# Designing a minibinder against Q56419

The target is the protein with UniProt accession Q56419.

Target sequence: MEGRTLEEVQEEVFKRHGVLVPKKELEDLAKALEEAGLLLTEKVEARLKEEEEKLKRERPMRLAGLSYPEGEREARAFLEAFRASYPGEGEEARVLLMPHLEPSRVPEVYGAALAALEKTPPPERIYLVGVAHRPLKEKAAALPVPFQTPFGPALPDLPALQALDALLPFELFNTPLAFREEHSLELPLFFLKGRFPEARVLPLLVARRSPELGEALKVVLRDFPGLLVLAVDLSHVGPRFGDTPLTRTLAEEARRRDLGFLERLAEGEPEAALAFLGANPTRIDGVEVVASLLPLLRERKGKVLAHRLDLEAPTLSAVGAGTLVL

Starting minibinder: GDLIERLEELAEEVIRYLKEHGEEELAREIEEQIKDIIEALKSGDTESAIEILTELAETIARVLHRLGAPEELVQKVAWLIYDVARALGMSPEQLYEIAKRFARAIER

Backbone model:
């Protein structure tokens, strides 16, 4: 009964099918459907509550055996194969931008991230900032629990997370269910944990621009130094993303937009990088993360190590991925 | 209500661990400090409760580090301290400071 009265439904059925259904039968059906809907809602809510309680203790692997190997030995071989796909040398990172796109699609881009990590002294902690693909109750969130990996649990840096929570005008520990399937944390974390097995992690998600997060992180990083990782993808173009079919011209434009964005970030000009995207910044996955973290990106110069616009021929679409050190 | 219960839980977890590792004198000292916090709260002296908690948090962290406490215990204690601090109505700056002091003590 999508906002219609029973009389309106009865009339519509008669007009379309020539059958007059008695009002009582429609009333009985509506009651039965409503009762069934209430029961389904209760089952769904109970299951979601159960999953939420599990996530308050740990975040299990969701992509093992799909995007990366489940076993530790195979996982280490996987890391080495990805490093080998990037023949270049890395540079030390205080800030690393890396993708969260499926690793097998952009192996040299992840390989460039591994090359940067080779040049980076092992940090005490990693600030891993991903993109929320599910709604958050606030602009940003964290899940202060161990994240399982093939290399063992990535332990949270709870005091640093508590210090961050203290400085924010909203509760940081919100929306645990949004982390359940969040690949923008899980995929980069596999590579980070594999290289820095002793580092604790601050697993953070951004849903919407939060200047408060960037200002608070600037303070927290001073007292809790570590590696800042922006786990973000770049251009999203083509029909899979509600756009026109990808052409050679549109692909070249997307590549230039990605590289222009990354190069301006590498010059320590994050505001200029955002302005370069023009009126359509939502075409780049990581815009909300960069816009939130401006205080941490300003005047920090670095280098673009890799970029690929990953072409999806069957869907006439593409996704950009890059590796940037600052 | 829940504040005193959390303080008693903090005491139980820390004191049990300390006694298991032969630190019975320190366990008594920490128990007394937690009782002092509870007494201050019952008398409405929130300021004293905050001061005692702040010093206690650093002391507990230092002792847990010295004894090589398992990460699960350290995490549980960090949560209990932070929850108590919030329930006491500590300011953002006070909450930040207590988290920082705990972290520095547990890492040293």
């Amino acid at each position: 009964m999508e906002g219609r009265t029973l009389e309106e439904v009865q009339e519509e059925v008669f007009k379309r099918h020539g059958v007059l259904v008695p009002k009582k039968e429609l009333e009985d059906l509506a009651k039965a459907l409503e009762e069934a809907g209430l029961l389904l809602t209760e089952k769904v809510e109970a299951r979601l509550k159960e999953e939420e309680e599990k996530l308050k203790r740990e975040r299990p692997m969701r992509l093992a055996g799909l995007s990366y190997p489940e076993g530790e030995r195979e996982a280490r071989a996987f890391l080495e194969a990805f490093r080998a796909s990037y023949p270049g040398e890395g540079e030390e990172a205080r800030v690393l931008l890396m993708p969260h796109l499926e690793p097998s699609r952009v192996p040299e881009v992840y390989g460039a991230a591994l090359a940067a990590l080779e040049k980076t002294p092992p940090p005490e902690r990693i600030y891993l900032v991903g993109v929320a693909h599910r709604p958050l109750k606030e602009k940003a969130a964290a899940l202060p629990v161990p994240f399982q990996t093939p290399f063992g649990p990535a332990l949270p840096d709870l005091p640093a997370l508590q210090a961050l929570d203290a400085l924010l005008p909203f509760e940081l520990f919100n929306t645990p269910l949004a982390f359940r399937e969040e690949h923008s944390l899980e995929l980069p974390l596999f590579f980070l944990k594999g290289r820095f097995p002793e580092a604790r992690v601050l697993p953070l998600l951004v849903a919407r621009r939060s200047p408060e997060l960037g200002e608070a992180l600037k303070v927290v990083l001073r007292d809790f130094p570590g590696l800042l990782v922006l786990a973000v993808d770049l251009s999203h173009v083509g029909p899979r993303f509600g756009d026109t079919p990808l052409t050679r011209t549109l692909a070249e434009e997307a590549r230039r937009r990605d590289l222009g964005f990354l190069e301006r970030l590498a010059e320590g000009e994050p505001e200029a990088a955002l302005a370069f995207l023009g009126a359509n910044p939502t075409r780049i996955d990581g815009v909300e993360v960069v816009a939130s973290l401006l205080p941490l990106l300003r005047e920090r110069k670095g280098k673009v190590l890799a970029h690929r616009l990953d072409l999806e021929a069957p869907t006439l679409s593409a996704v950009g991925a890059g590796t940037l050190v600052l | 209500g829940d504040l005193i219960e959390r303080l008693e839980e903090l005491a139980e977890e820390v004191i049990r661990y300390l006694k298991e590792h032969g630190e019975e004198e320190l366990a008594r000292e920490i128990e007394e400090q937690i009782k002092d916090i509870i007494e201050a709260l019952k008398s409405g002296d929130t300021e004293s409760a905050i001061e005692i908690l702040t010093e206690l948090a650093e002391t507990i962290a230092r002792v847990l580090h010295r004894l090589g406490a398992p990460e699960e215990l350290v995490q549980k204690v960090a949560w209990l301290i932070y929850d108590v601090a919030r329930a006491l109505g500590m300011s953002p700056e006070q909450l930040y400071e207590i988290a920082k002091r705990f972290a520095r003590a547990i890492e040293r």

Every structure, gain, loss and tie described here is computed rather than measured.

## Helices 4 and 5 around target Q162

What happens when A99S adds a hydroxyl to the binder's helix 5, where alanine rests against target Q162 and A163? The variant outperforms the starting design in silico and becomes the reference, the design on which further edits are made. Serine touches the same residues, so the contacts do not explain the gain, though a small polar group may suit the neighboring glutamine.

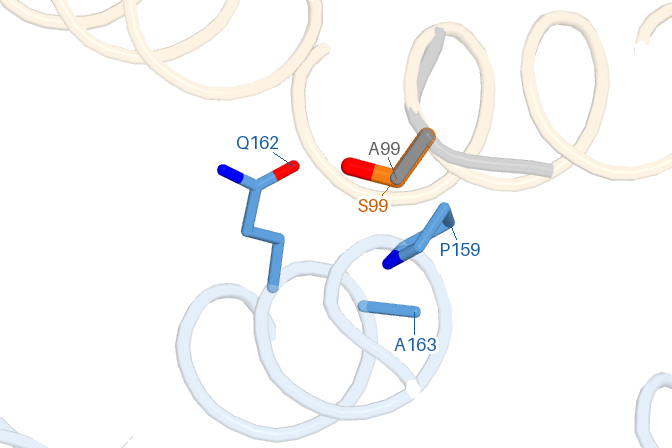
A99S is shown with the old side chain in gray, the new one in orange, and target P159, Q162 and A163 in blue. Only one of the repeated predictions is pictured each time, with dashes for its possible hydrogen bonds; the text follows the consensus of the predictions, so the two can differ.

How do A78S, A103S and R104K fare together? On helix 4, A78 touches target L158 and hydrogen-bonds through its backbone to Q162. On helix 5, A103 meets target P159 and F224, while R104 forms a salt bridge and a hydrogen bond with target D223.

Predicted binding is about the same, so the reference stays. S78 hydrogen-bonds to target Q162 and S103 keeps alanine's partners, but K104 scarcely reaches D223, and binder F102 loses target P159. Gains and losses may be cancelling.

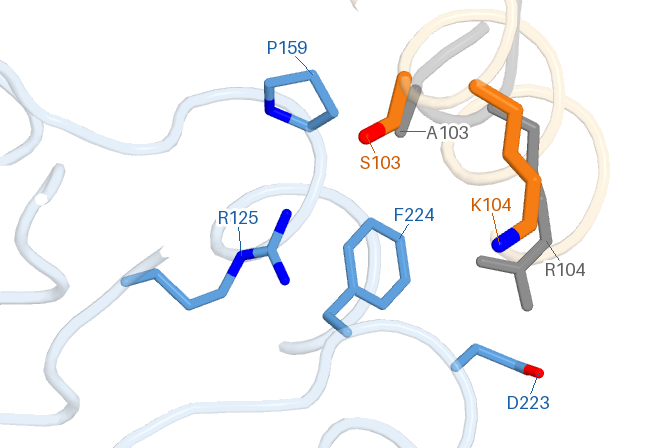
A103S and R104K appear with target R125, P159, D223 and F224.

What about L95I, I98M and S99A, all on helix 5? L95 only grazes target A166, I98 has no lasting target contact, and S99 lies against target Q162 and A163.

This step slightly underperforms in silico and is dropped. I95 settles against target A166, M98 stays clear of the target, and A99 touches only A163. Undoing the helpful serine is a plausible cause, although the other edits could contribute.

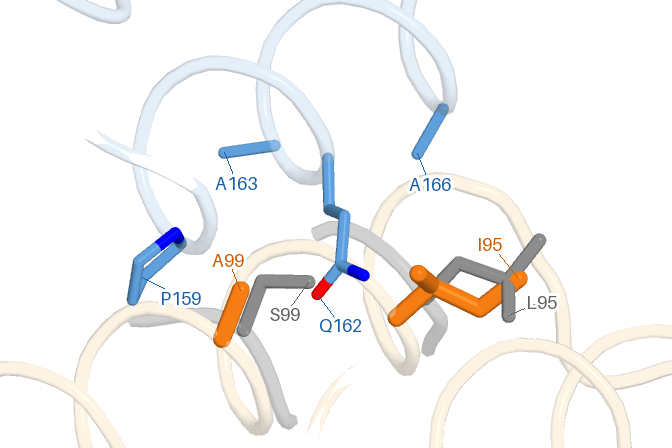
S99A and L95I are shown beside target P159, Q162, A163 and A166.

What does L95R do, placing a positive charge where leucine brushes target A166? It ties with the reference in silico and is not kept. R95 forms a salt bridge with target D165 and leans on A166, while binder Y82 gains target F173. However, Y82 loses its hydrogen bond to the target's Q162 backbone, and binder S99 and K100 lose some packing, which may offset the new charge pair.

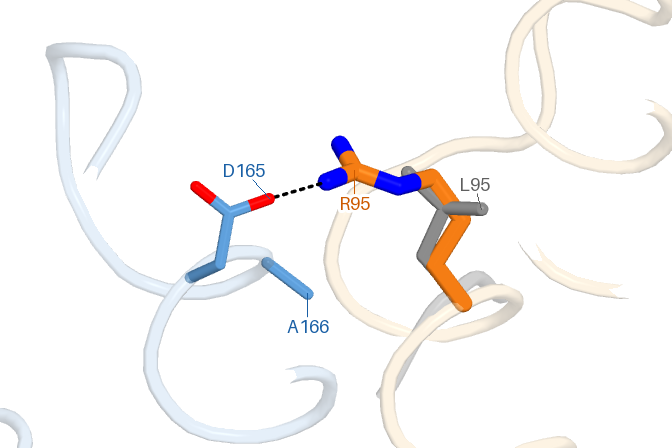
L95R is shown with target D165 and A166.

What if L95I and S99A come with Y82M? L95 skims target A166, and S99 meets Q162 and A163. Y82, on helix 4, lies against target Q162 and D165, hydrogen-bonding to D165 and to the backbones of Q162 and A166.

The result is expected to be a far weaker binder and is set aside. M82 retains only the packing against target Q162. I95 meets target A166 and A99 meets P159 and A163, while binder A78 loses its hold on L158 and Q162. Because L95I and S99A accompany only a slight loss earlier, suspicion falls on M82, which lacks tyrosine's ring and hydroxyl.

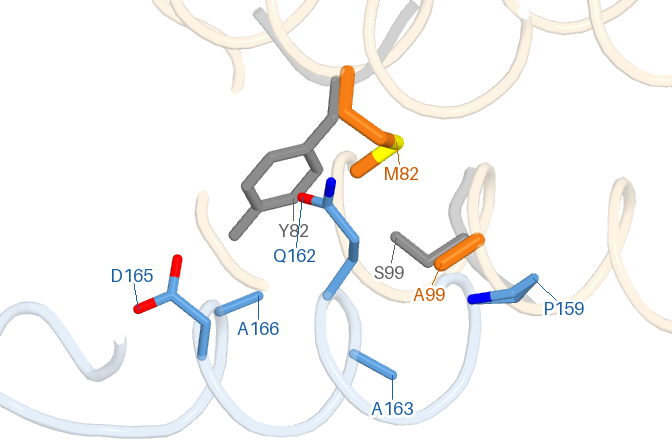
S99A and Y82M appear among target P159, Q162, A163, D165 and A166.

How does the combination of V74M, A78S and L95I compare? V74, on helix 4, makes no regular target contact. A78 touches target L158 and bonds to Q162, and L95 is just within reach of A166.

In silico, this design outperforms the reference and takes its place. S78 hydrogen-bonds to target Q162, I95 rests on A166, and M74 remains off the interface. Binder Y96 also picks up target F224, while S99 trades Q162 for P159. The helices may sit more snugly, but no single edit can take the credit.

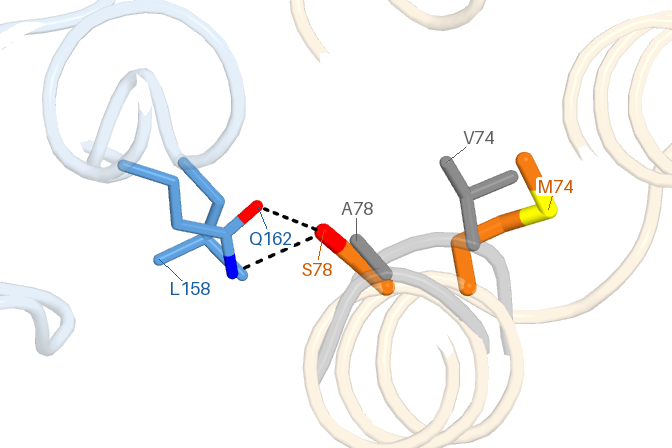
A78S and V74M are shown with target L158 and Q162.

## The supporting helices and the binding face

Does V63L matter, at a helix 3 position that does not engage the target? Computed binding hardly moves, and the edit is left behind. Leucine makes no lasting target contact either, and the fold seems to accommodate its extra carbon.

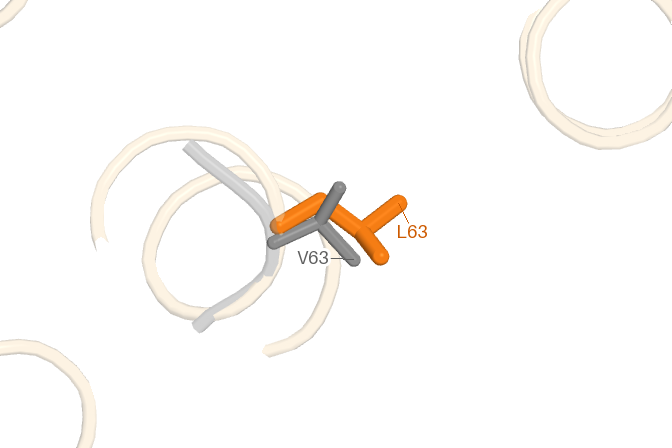
V63L is shown with no target residue close enough to draw.

What follows from M74I, S78A and S99A? M74 has no target partner, S78 bonds to target Q162, and S99 touches P159 and A163.

A slightly weaker binder is expected, so the reference holds. I74 also lacks a partner, A78 recovers target L158 and its backbone bond to Q162, and A99 loses P159. This fits a preference for serine at 99, without separating it from the other edits.

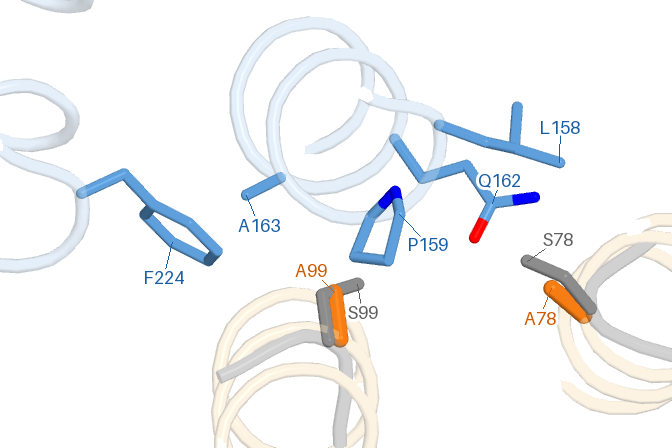
S99A and S78A appear with target L158, P159, Q162, A163 and F224.

And R16E with Q75M? R16, on helix 1, is off the interface, while Q75, on helix 4, lies against target L158.

The pair comes out level with the reference in silico and is not adopted. E16 stays off the interface, and M75 reaches target P146 and P156 as well as L158. Methionine is a reasonable match for these nonpolar residues, yet broader contact brings no evident benefit in this pairing.

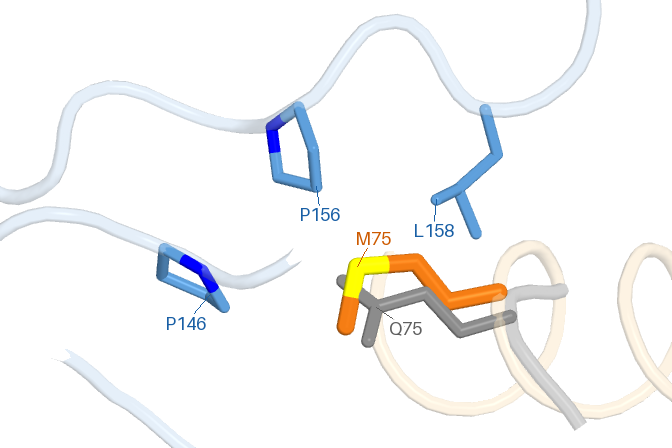
Q75M is shown beside target P146, P156 and L158.

What does P92V change on helix 5, where proline lightly brushes target A166 and L167? Predicted binding is essentially unchanged, and proline stays. Valine sits more firmly against target L167, but binder Y96 loses target V220, perhaps an even trade.

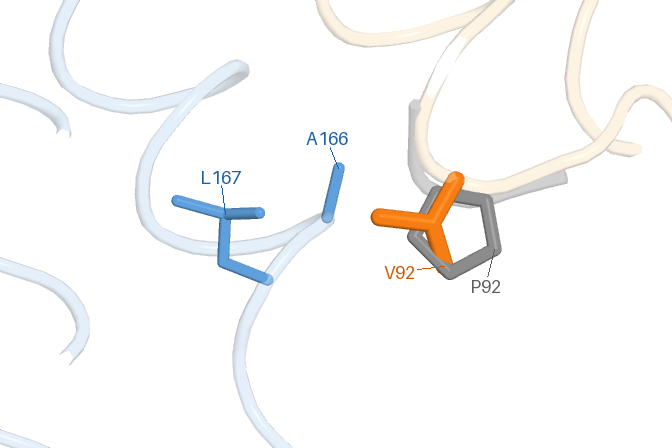
P92V is shown with target A166 and L167.

How do the helix 5 edits E97D and A103S turn out? E97 has no consistent target partner, and A103 rests against target P159 and F224.

This step slightly outperforms the reference in silico, and both edits are carried forward. D97 still has no partner and S103 touches the same residues as alanine, so the contacts reveal neither the reason nor the edit responsible.

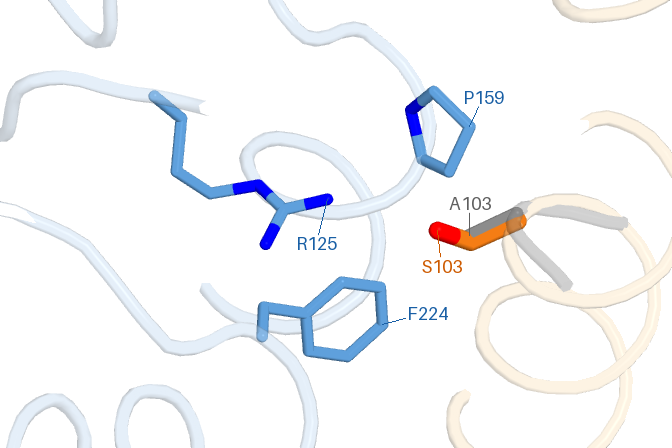
A103S appears with target R125, P159 and F224.

## The interface tyrosines and their surroundings

What happens with Y82Q and Y96M together? Y82 packs and hydrogen-bonds at target Q162 and D165. Y96, on helix 5, lies among target A163, L167, V219, V220, D223 and F224, with hydrogen bonds to D223 and the V219 backbone.

The variant underperforms in silico by a wide margin and is discarded. Its placement on the target is too uncertain to assign new contacts. Losing one or both tyrosines probably removes an anchor, but this step cannot say which.

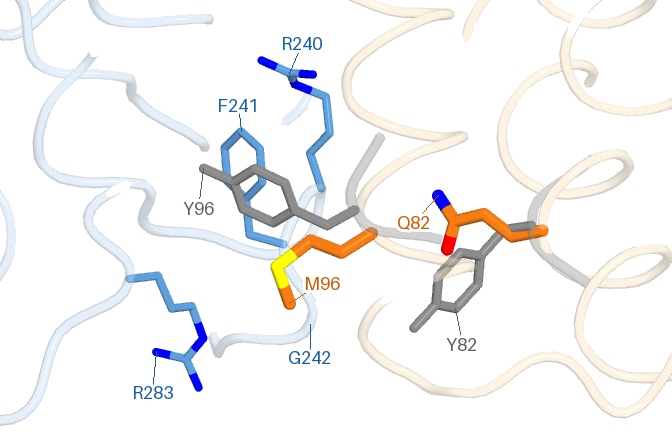
Y96M and Y82Q are shown with the old binder laid onto the new pose, near target R240, F241, G242 and R283.

What does Y96V do alone, given tyrosine's broad contact with that largely nonpolar patch? It is expected to bind about as well as the reference, which is retained. V96 touches only target A163 and L167. Elsewhere, binder W79 and P92 gain packing, while S99 loses target A163 and R86 loses its salt bridge to target E171.

The ring and hydrogen bonds at 96 therefore seem dispensable. That points toward Y82Q in the previous step, although methionine at 96 need not behave like valine.

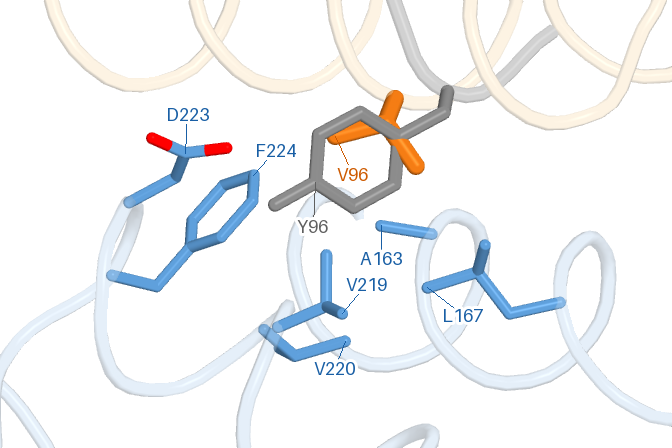
Y96V appears among target A163, L167, V219, V220, D223 and F224.

What comes of E72D and A87R on helix 4 with E93R on helix 5, where none of the old residues holds a target contact? The computed outcome is a tie, and the edits are not kept. The new side chains find no lasting partners either, which may be why the added positive charge makes little difference.

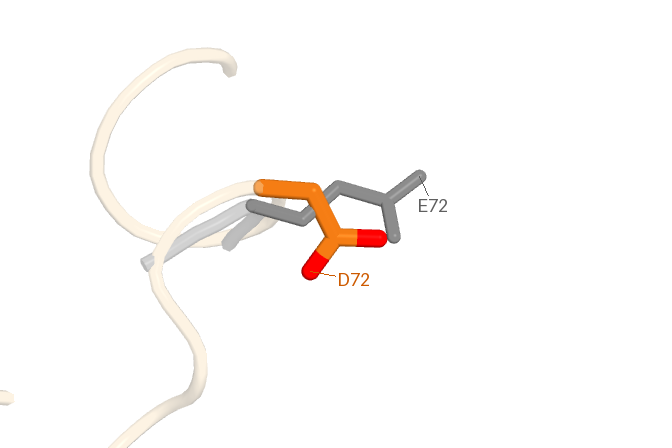
E72D is shown with no target residue near enough to draw.

## The interface as a whole

The best design carries V74M, A78S, L95I, E97D, A99S and A103S. It is expected to be a far stronger binder than the starting design, and its interface is predicted with confidence.

Final sequence: GDLIERLEELAEEVIRYLKEHGEEELAREIEEQIKDIIEALKSGDTESAIEILTELAETIARVLHRLGAPEELMQKVSWLIYDVARALGMSPEQIYDISKRFSRAIER

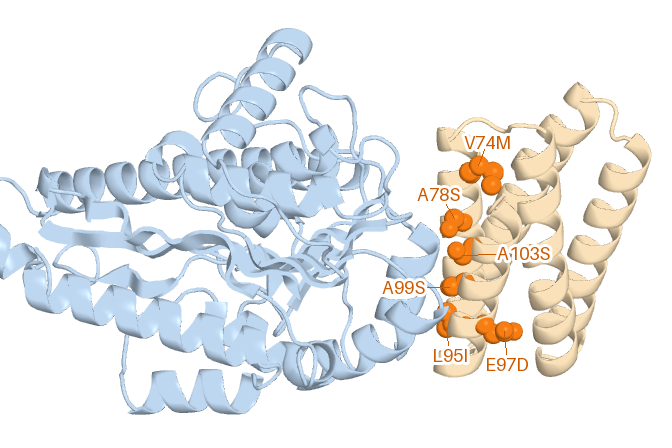
The final complex shows the target in pale blue, the binder in pale orange, and side chains that differ from the start as orange spheres.

So what does this target want? The predictions favor tyrosine at binder position 82, hydrogen-bonded to target D165 and the Q162 backbone, and small polar side chains near target P159, Q162 and A163. Serine at 99 is supported on its own, whereas S78, S103 and the nonpolar I95 against target A166 are supported only in combinations.

Around this center, the modelled interface places binder W79 against target P144, L158 and F173, and F102 against P159, though neither is edited. Binder E71, R86, K100 and E107 supply salt bridges whose worth is likewise untested. Position 96 accepts either tyrosine or valine against target A163 and L167.

The predictions give little reason to chase extra contacts at 75 or 92, or a salt bridge at 95. They argue against returning 99 to alanine and, above all, against replacing Y82, which is missing in both of the large predicted losses, although it is never edited alone.